# Side-chain swaps in a minibinder against a Gloeobacter acetyltransferase

The target is ribosomal-protein-alanine acetyltransferase from Gloeobacter.

Target sequence: MEPGYLQAVDPADEESFAVLSRLLAVALPGHWTETMLRSDIVQPASHYYLAWAKTGEAVGFGGFWLIEDEAHLVVLAVEPACRQRGVGTALLWGLLQWAREQGARRMTLEVRADNEAALALYRRFGFVELGRRPGYYGEVDGLVLWTPRIDGPDYAGQLQQWAAGWRRP

Starting binder sequence: SVRSQLKRGMRFFLEFRATGGFENKDAVNALIDYIKSVDLSKVKDPKKKEEFKLMKDFIILYAEYGKENPEAMKQ

Predicted starting complex, target first:
Amino acid sequence: MEPGYLQAVDPADEESFAVLSRLLAVALPGHWTETMLRSDIVQPASHYYLAWAKTGEAVGFGGFWLIEDEAHLVVLAVEPACRQRGVGTALLWGLLQWAREQGARRMTLEVRADNEAALALYRRFGFVELGRRPGYYGEVDGLVLWTPRIDGPDYAGQLQQWAAGWRRP
Amino acid sequence: SVRSQLKRGMRFFLEFRATGGFENKDAVNALIDYIKSVDLSKVKDPKKKEEFKLMKDFIILYAEYGKENPEAMKQ
Repeated sequence: MEPGYLQAVDPADEESFAVLSRLLAVALPGHWTETMLRSDIVQPASHYYLAWAKTGEAVGFGGFWLIEDEAHLVVLAVEPACRQRGVGTALLWGLLQWAREQGARRMTLEVRADNEAALALYRRFGFVELGRRPGYYGEVDGLVLWTPRIDGPDYAGQLQQWAAGWRRP
Repeated sequence: SVRSQLKRGMRFFLEFRATGGFENKDAVNALIDYIKSVDLSKVKDPKKKEEFKLMKDFIILYAEYGKENPEAMKQ
């Protein structure tokens, strides 16, 4: 799709919260209650972007918690009809840039071993498997992935190559 | 410091998610007790105090939910 823009989530904006809540329910059903989502977006460790298409609709969101110098990606949700169109790439690109600006040295996440689309995306950004929990998701293993150091010029150059024309704040 | 105590609470969440620790109700209750004991009265800056309160409230809410719904925490 044509590049859109990323917007830092404003917890005081009830329209933005309604969009987030709807996207969460559609993209990751049963993940969190609205009360938990609201409590997360207002607490100071959280960093959330909404992704907006050029045409004006919300197409995804993602967020991380900054704990010391580690960014922990806690959600990356893309509208199902917009999957495989670069929204996940744009969100991850923007969140990595933001994490670097906040002093993060690495990013980490957990993902189902059978989520081939997510794994392909994460590998493109330099995530590598450093941990595995057999059967964490029942019949499916849970993988723990980490970036290399993201706070240096080598990773900054790689991020610039992965830019997809999306605007961020 | 209050900030360090609350960030440690967030790190326990990540460890619980990674290890299935929300199924261990005693461990989750210990985390809740630890976070409830964090004393905000020494924080003089009212904006910082509100931020720490929001973080404290989130940790308690998330831990209580995870204790009763450990399977939901895996996503």

Every structure and every change in binding described here is a computed prediction, not a measurement.

(1) The first variant puts arginine in place of Ala18, phenylalanine in place of Leu54 and glutamate in place of Leu61. In the starting binder, the backbone of Ala18, in helix 1, hydrogen-bonds to target Arg133. In helix 3, Leu54 rests on target Val42, and Leu61 on target Thr35 and Met36. The predicted effect on binding is strongly unfavorable, so the starting design remains the current lead. No reliable bound structure emerges, though added bulk or a charge beside the nonpolar Met36 could be responsible.

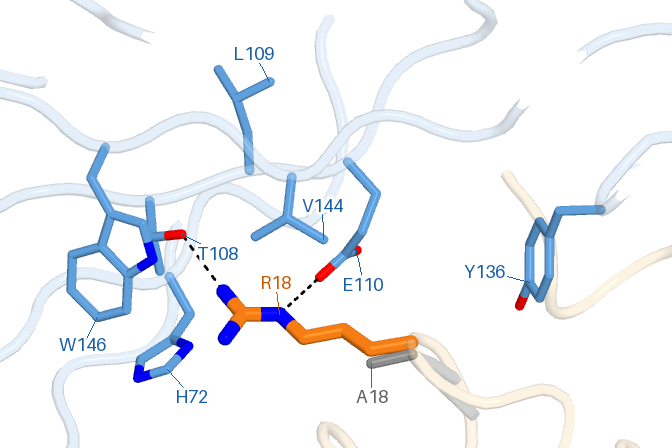
Arginine in place of Ala18 near target Glu110, Tyr136 and Val144, with the old side chain gray, the new one orange and target residues blue. Only one of the repeated predictions is pictured each time, with dashes for its possible hydrogen bonds; the text goes by what most predictions agree on, which may be fewer bonds.

(2) This variant has glutamine in place of Met10, leucine in place of Phe58 and histidine in place of Tyr62. All three original residues touch target Trp65. Met10 also meets target Ile67, Phe58 meets target Ser39, Asp40 and Gln43, and Tyr62 meets target Trp32 and Met36. Engagement with the target likely fades sharply, and the swaps are dropped. The binder cannot be placed with confidence, perhaps because so much nonpolar cover around Trp65 changes at once.

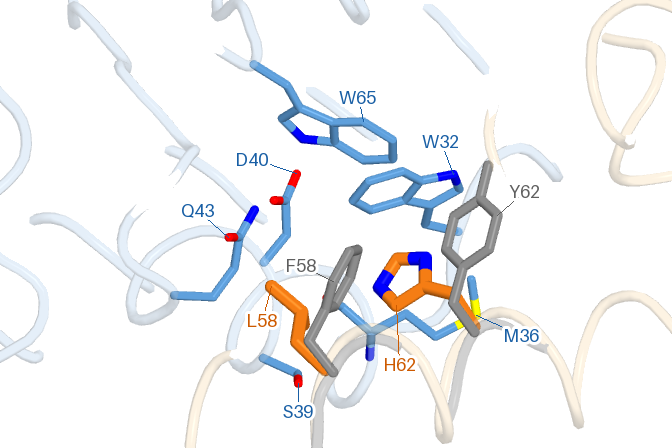
Leucine in place of Phe58 and histidine in place of Tyr62, overlaid on the earlier pose near target Trp32, Met36 and Trp65.

(3) Helix 3 receives methionine in place of Leu54, isoleucine in place of Asp57 and asparagine in place of Phe58. Leu54 touches target Val42, Asp57 grazes target Ser39, and Phe58 spans target Ser39, Asp40, Gln43 and Trp65. According to the prediction, this variant binds worse than the current lead. Met54 and Ile57 keep the old contacts, while Asn58 hydrogen-bonds to Ser39 and Asp40 but no longer reaches Trp65. The new polar bonds apparently do not repay the loss of aromatic packing.

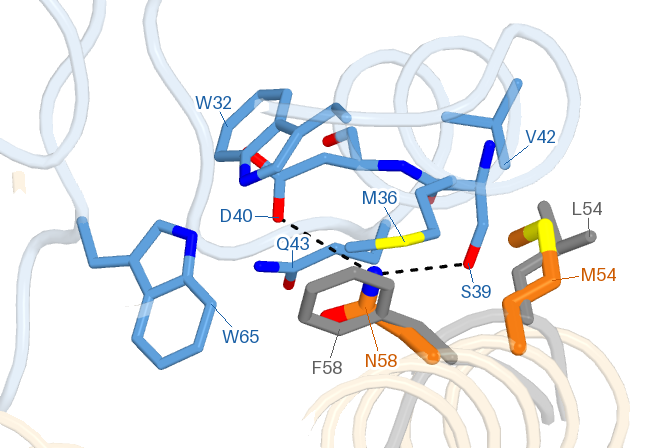
Asparagine in place of Phe58 and methionine in place of Leu54, with target Ser39, Asp40, Val42 and Trp65.

(4) The swaps are leucine in place of Gly20, alanine in place of Leu54 and arginine in place of Leu61. Gly20, in a loop, brushes target Tyr136, and the two leucines cover target Val42, Thr35 and Met36. Given these swaps, the binder will likely bind far worse, so the current lead stands. The bound arrangement is uncertain. As in variant 1, position 61 acquires a charge, a plausible but unisolated cause.

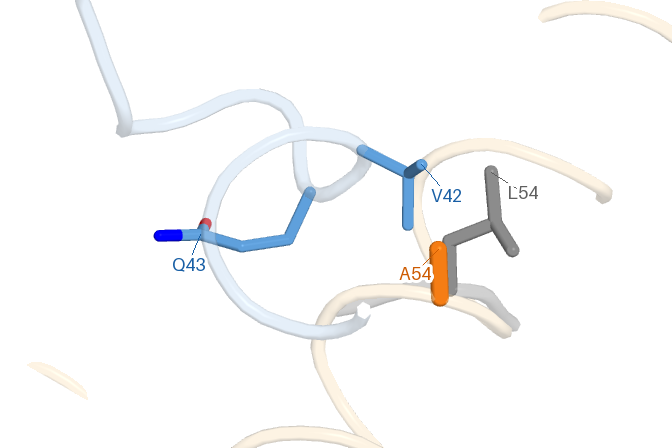
Alanine in place of Leu54, overlaid on the earlier pose beside target Val42 and Gln43.

(5) Two aromatic residues change, with tyrosine in place of Phe13 and tryptophan in place of Tyr62. Both originals lie against target Trp65, and Tyr62 also touches target Trp32 and Met36. Against the target, this form is predicted to perform worse than the current lead. Tyr13 stays on Trp65, but Trp62 leaves it and hydrogen-bonds to target Ser39 and the Met36 backbone. Binder Leu61 also loses Met36, suggesting that the larger ring disturbs neighboring packing.

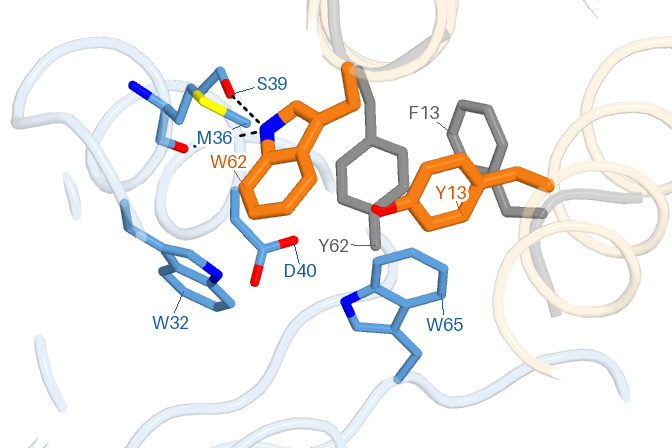
Tryptophan in place of Tyr62 and tyrosine in place of Phe13, with target Trp32, Met36, Ser39 and Trp65.

(6) This variant has aspartate in place of Glu51 and glutamine in place of Met55, one turn apart in helix 3. Glu51 only skims target Pro44, whereas Met55 sits against it. Carrying these swaps, the binder is expected to attach more firmly, and it becomes the current lead. Both new residues contact Pro44, Gln55 hydrogen-bonds to target Gln43, and binder Leu14 gains target Ile67. A shorter acid and a polar amide may fit this target loop better, although their contributions cannot be separated.

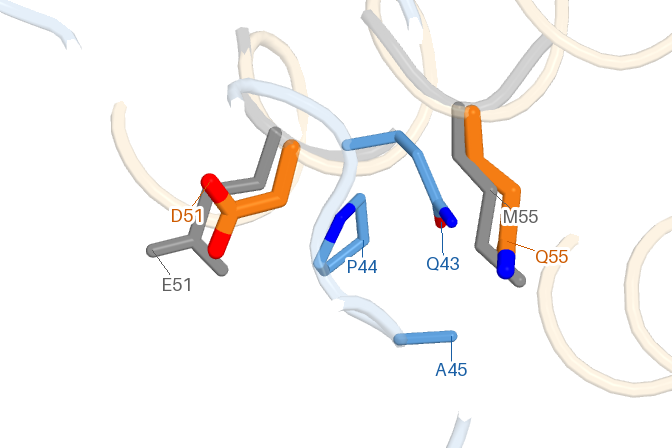
Glutamine in place of Met55 and aspartate in place of Glu51, beside target Gln43, Pro44 and Ala45.

(7) Next come asparagine in place of Arg11 and tyrosine in place of Asp51. Arg11, in helix 1, lies along target Ile67 and forms salt bridges with target Glu68 and Glu70, while Asp51 touches target Pro44. The computed effect is strongly unfavorable, and neither swap is kept. Tyr51 still meets Pro44, but Asn11 has no salt bridges and scarcely reaches Ile67. This acidic patch probably calls for a long, positively charged side chain.

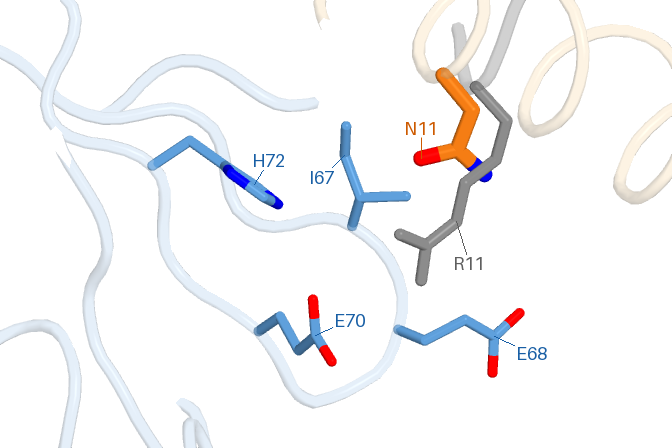
Asparagine in place of Arg11, with target Ile67, Glu68 and Glu70.

(8) The binder takes tyrosine in place of Phe13 and arginine in place of Lys74. Phe13 touches target Trp65. Lys74, in the terminal loop, lies across target Tyr136 and Tyr137 and hydrogen-bonds to the Tyr136 backbone. Engagement likely weakens relative to the current lead. The packing survives and binder Tyr62 gains a bond to the target's Met36 backbone, but Arg74 lacks the bond to Tyr136. Either that loss or the hydroxyl of Tyr13, shared with variant 5, may be the cost.

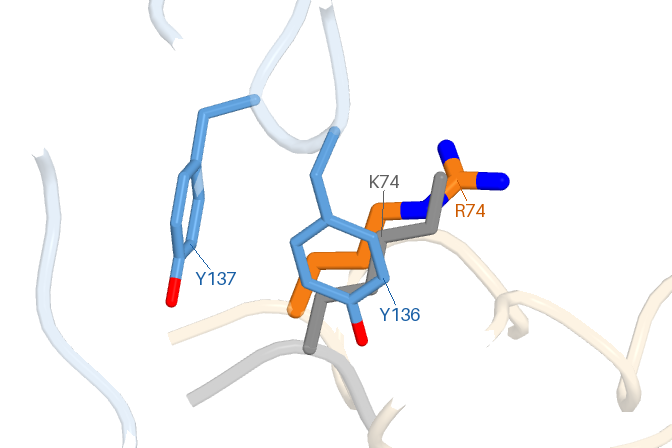
Arginine in place of Lys74, beside target Tyr136 and Tyr137.

(9) This variant has lysine in place of Arg11, leucine in place of Phe13 and asparagine in place of Asp57. Arg11 contacts target Ile67, Glu68 and Glu70, Phe13 rests on target Trp65, and Asp57 grazes target Ser39. By the prediction, it binds better than the current lead, which it replaces. Lys11 keeps Ile67 and the Glu68 salt bridge, Leu13 keeps Trp65, and Asn57 stays peripheral. Binder Arg17 gains a hydrogen bond to the backbone of target Val74, and binder Tyr65 settles on target Thr33. The smaller leucine may let the helices seat more closely, and removing the charge at 57 may suit an acidic surface.

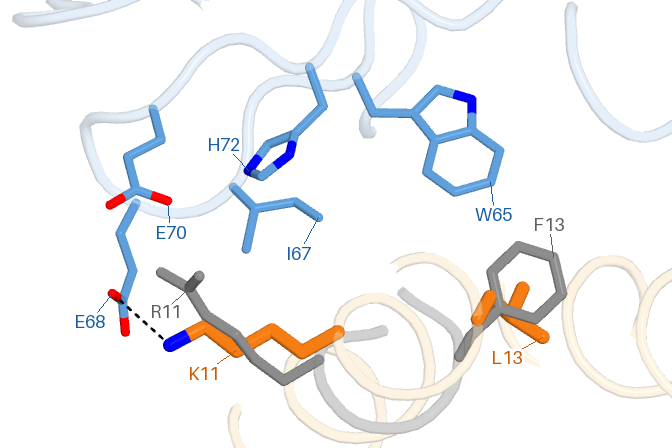
Lysine in place of Arg11 and leucine in place of Phe13, with target Trp65, Ile67, Glu68 and Glu70.

(10) The swaps are glutamate in place of Thr19, glutamine in place of Asn57 and lysine in place of Phe58. Thr19 lightly touches target Arg133 and Tyr136, Asn57 brushes target Ser39, and Phe58 fills the space between target Ser39, Asp40, Gln43 and Trp65. If given these swaps, the binder will likely bind far worse than the current lead. No dependable complex is obtained, but burying a charge where the phenyl ring sat is a reasonable suspect.

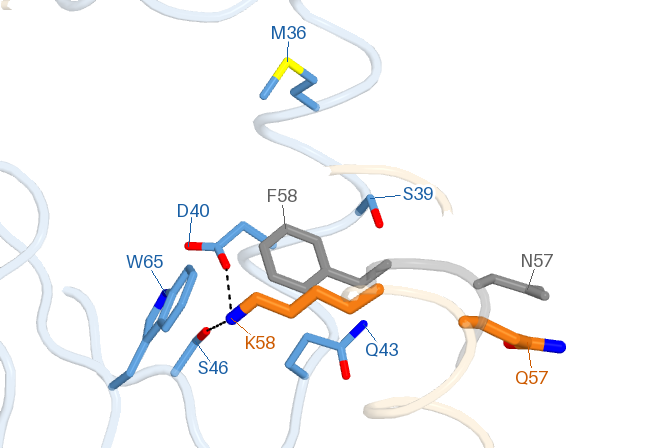
Lysine in place of Phe58 and glutamine in place of Asn57, with target Ser39, Asp40, Gln43 and Trp65.

(11) Here the binder has methionine in place of Leu13, proline in place of Ala18 and lysine in place of Leu54. The leucines touch target Trp65 and Val42, respectively, while Ala18 meets target Glu110 and bonds through its backbone to target Arg133. This form is modelled to perform worse against the target than the current lead. Met13 and Lys54 retain their partners, but Pro18 loses both interactions, and binder Arg17 loses target Val74. Proline, which is rigid and lacks an amide hydrogen, probably distorts the end of helix 1.

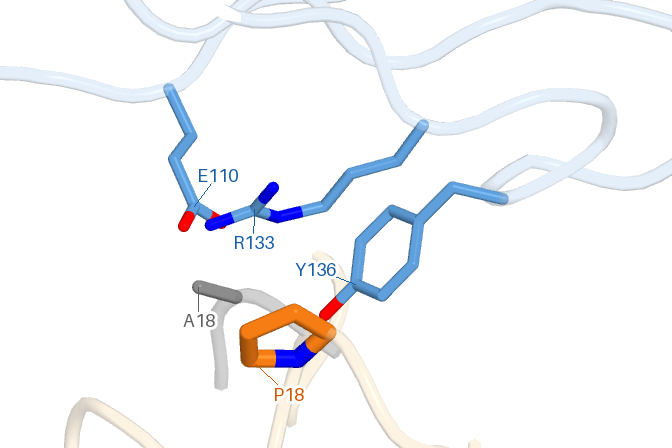
Proline in place of Ala18, with target Glu110, Arg133 and Tyr136.

(12) This variant puts phenylalanine in place of Leu14, isoleucine in place of Phe58 and proline in place of Ala72. Leu14 contacts target Trp65, Ile67 and His72, Phe58 also adjoins Trp65, and the loop residue Ala72 skims target Gly30 and His31. With these swaps, the binder is expected to attach much less firmly than the current lead. Its position on the target is unresolved, so crowding at 14, the lost ring at 58 and a stiffened loop all remain possible causes.

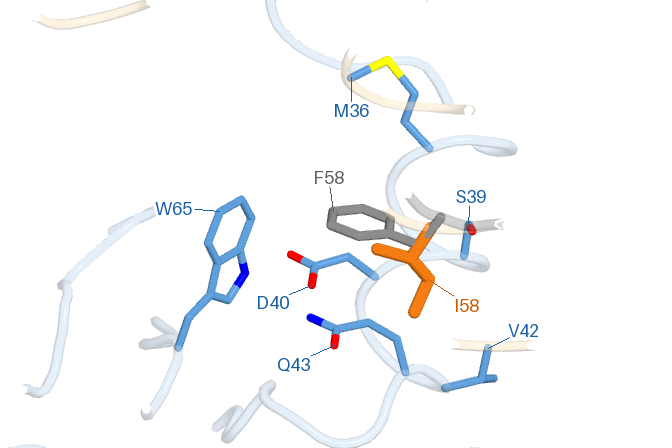
Isoleucine in place of Phe58, overlaid on the earlier pose near target Ser39, Asp40, Gln43 and Trp65.

(13) The binder receives asparagine in place of Ala18, threonine in place of Phe58 and leucine in place of Lys74. On the target, Ala18 engages Glu110 and Arg133, Phe58 the site beside Trp65, and Lys74 the Tyr136 and Tyr137 pair. The predicted effect is unfavorable, and the current lead stays. Asn18 preserves the alanine's contacts. Thr58 hydrogen-bonds to target Ser39 but gives up target Asp40 and Trp65, and Leu74 loses the bond to Tyr136. Again, a small polar residue seems a poor substitute for the ring.

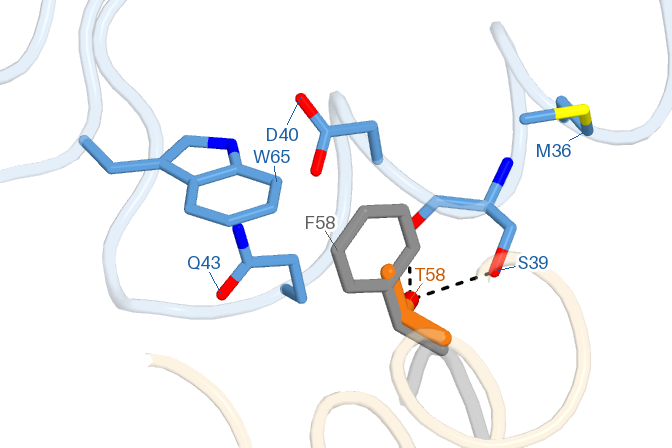
Threonine in place of Phe58, with target Ser39, Asp40, Gln43 and Trp65.

(14) The swaps are threonine in place of Asp51, leucine in place of Phe58 and leucine in place of Gln75. Asp51 touches target Pro44, Phe58 touches target Ser39, Asp40, Gln43 and Trp65, and Gln75 touches target His31. Engagement likely falls far below that of the current lead. Thr51 keeps Pro44, but Leu58 loses Asp40 and Trp65, Leu75 makes only glancing contacts, and binder Gln55 no longer bonds to Gln43. Being nonpolar appears insufficient at 58, where a flat ring's reach may matter.

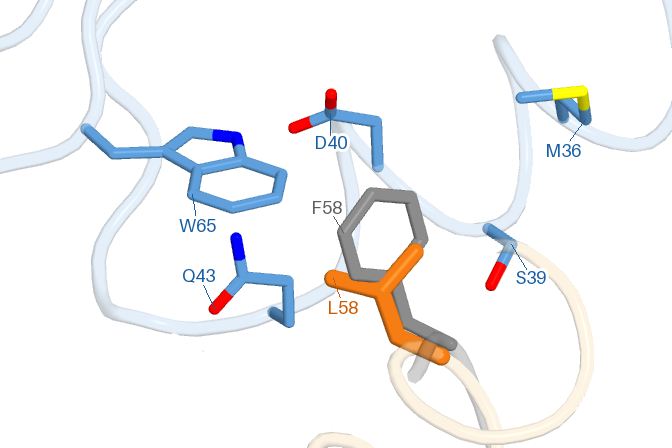
Leucine in place of Phe58, with target Ser39, Asp40, Gln43 and Trp65.

(15) This variant has threonine in place of Lys7, alanine in place of Leu14 and lysine in place of Leu54. Lys7 lies on target Ile67 and Glu68, Leu14 on target Trp65, Ile67 and His72, and Leu54 on target Val42. According to the prediction, it binds better, and it becomes the current lead. Thr7 keeps only Glu68, Ala14 keeps only His72, and Lys54 still meets Val42. Binder Arg17, however, gains contact with Trp65 and a salt bridge to target Glu110. Trimming position 14, a turn away, may make room for this arginine, though no swap is tested alone.

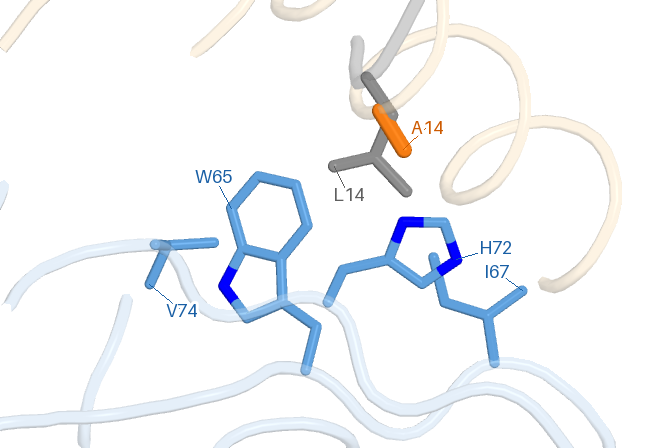
Alanine in place of Leu14, with target Trp65, Ile67, His72 and Val74.

(16) Helix 3 takes leucine in place of Phe58 and lysine in place of Tyr62. Both rings touch target Trp65, and between them they cover target Trp32, Met36, Ser39, Asp40 and Gln43. Given this pair, the binder will likely bind far worse, and the swaps are discarded. No trustworthy bound structure results. Removing both rings and setting a charge among nonpolar residues presumably undoes the center of the interface.

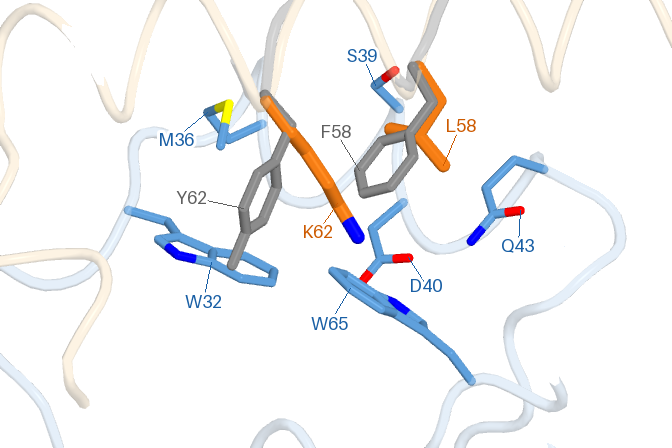
Leucine in place of Phe58 and lysine in place of Tyr62, overlaid on the earlier pose near target Trp32, Met36 and Trp65.

The best design overall is variant 15, which also carries the swaps of variants 6 and 9. It is predicted to bind far better than the starting binder, and its interface is modelled with confidence.

Final binder sequence: SVRSQLTRGMKFLAEFRATGGFENKDAVNALIDYIKSVDLSKVKDPKKKEDFKKQKNFIILYAEYGKENPEAMKQ

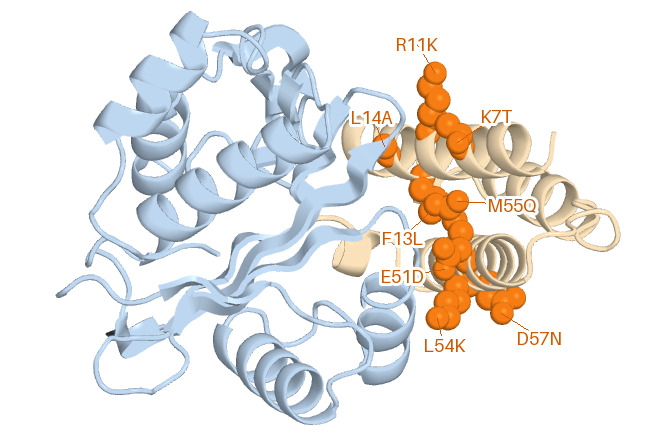
The whole final complex, with the target pale blue, the binder pale orange and side chains that differ from the start shown as orange spheres.

The predictions favor a nonpolar cluster around target Trp65, formed by binder Met10, Leu13, Phe58 and Tyr62, with binder Leu61 and Tyr65 covering target Met36. Every variant that replaces Phe58 or Tyr62, or charges position 61, fares worse, although each includes other swaps.

Around this cluster, they favor long, positive binder side chains: Lys11 for target Glu68, Arg17 for target Glu110, and Lys74 for the backbone of target Tyr136. Alanine appears to suit binder positions 14 and 18, and the polar pair Asp51 and Gln55 suits the target loop at Gln43 and Pro44. Binder position 54 accepts leucine or lysine against target Val42. In the combinations tried, the predictions argue against a short neutral residue at binder position 11, tyrosine at 13, proline at 18, and any trade of packing on target Trp65 for extra hydrogen bonds from binder positions 58 or 62.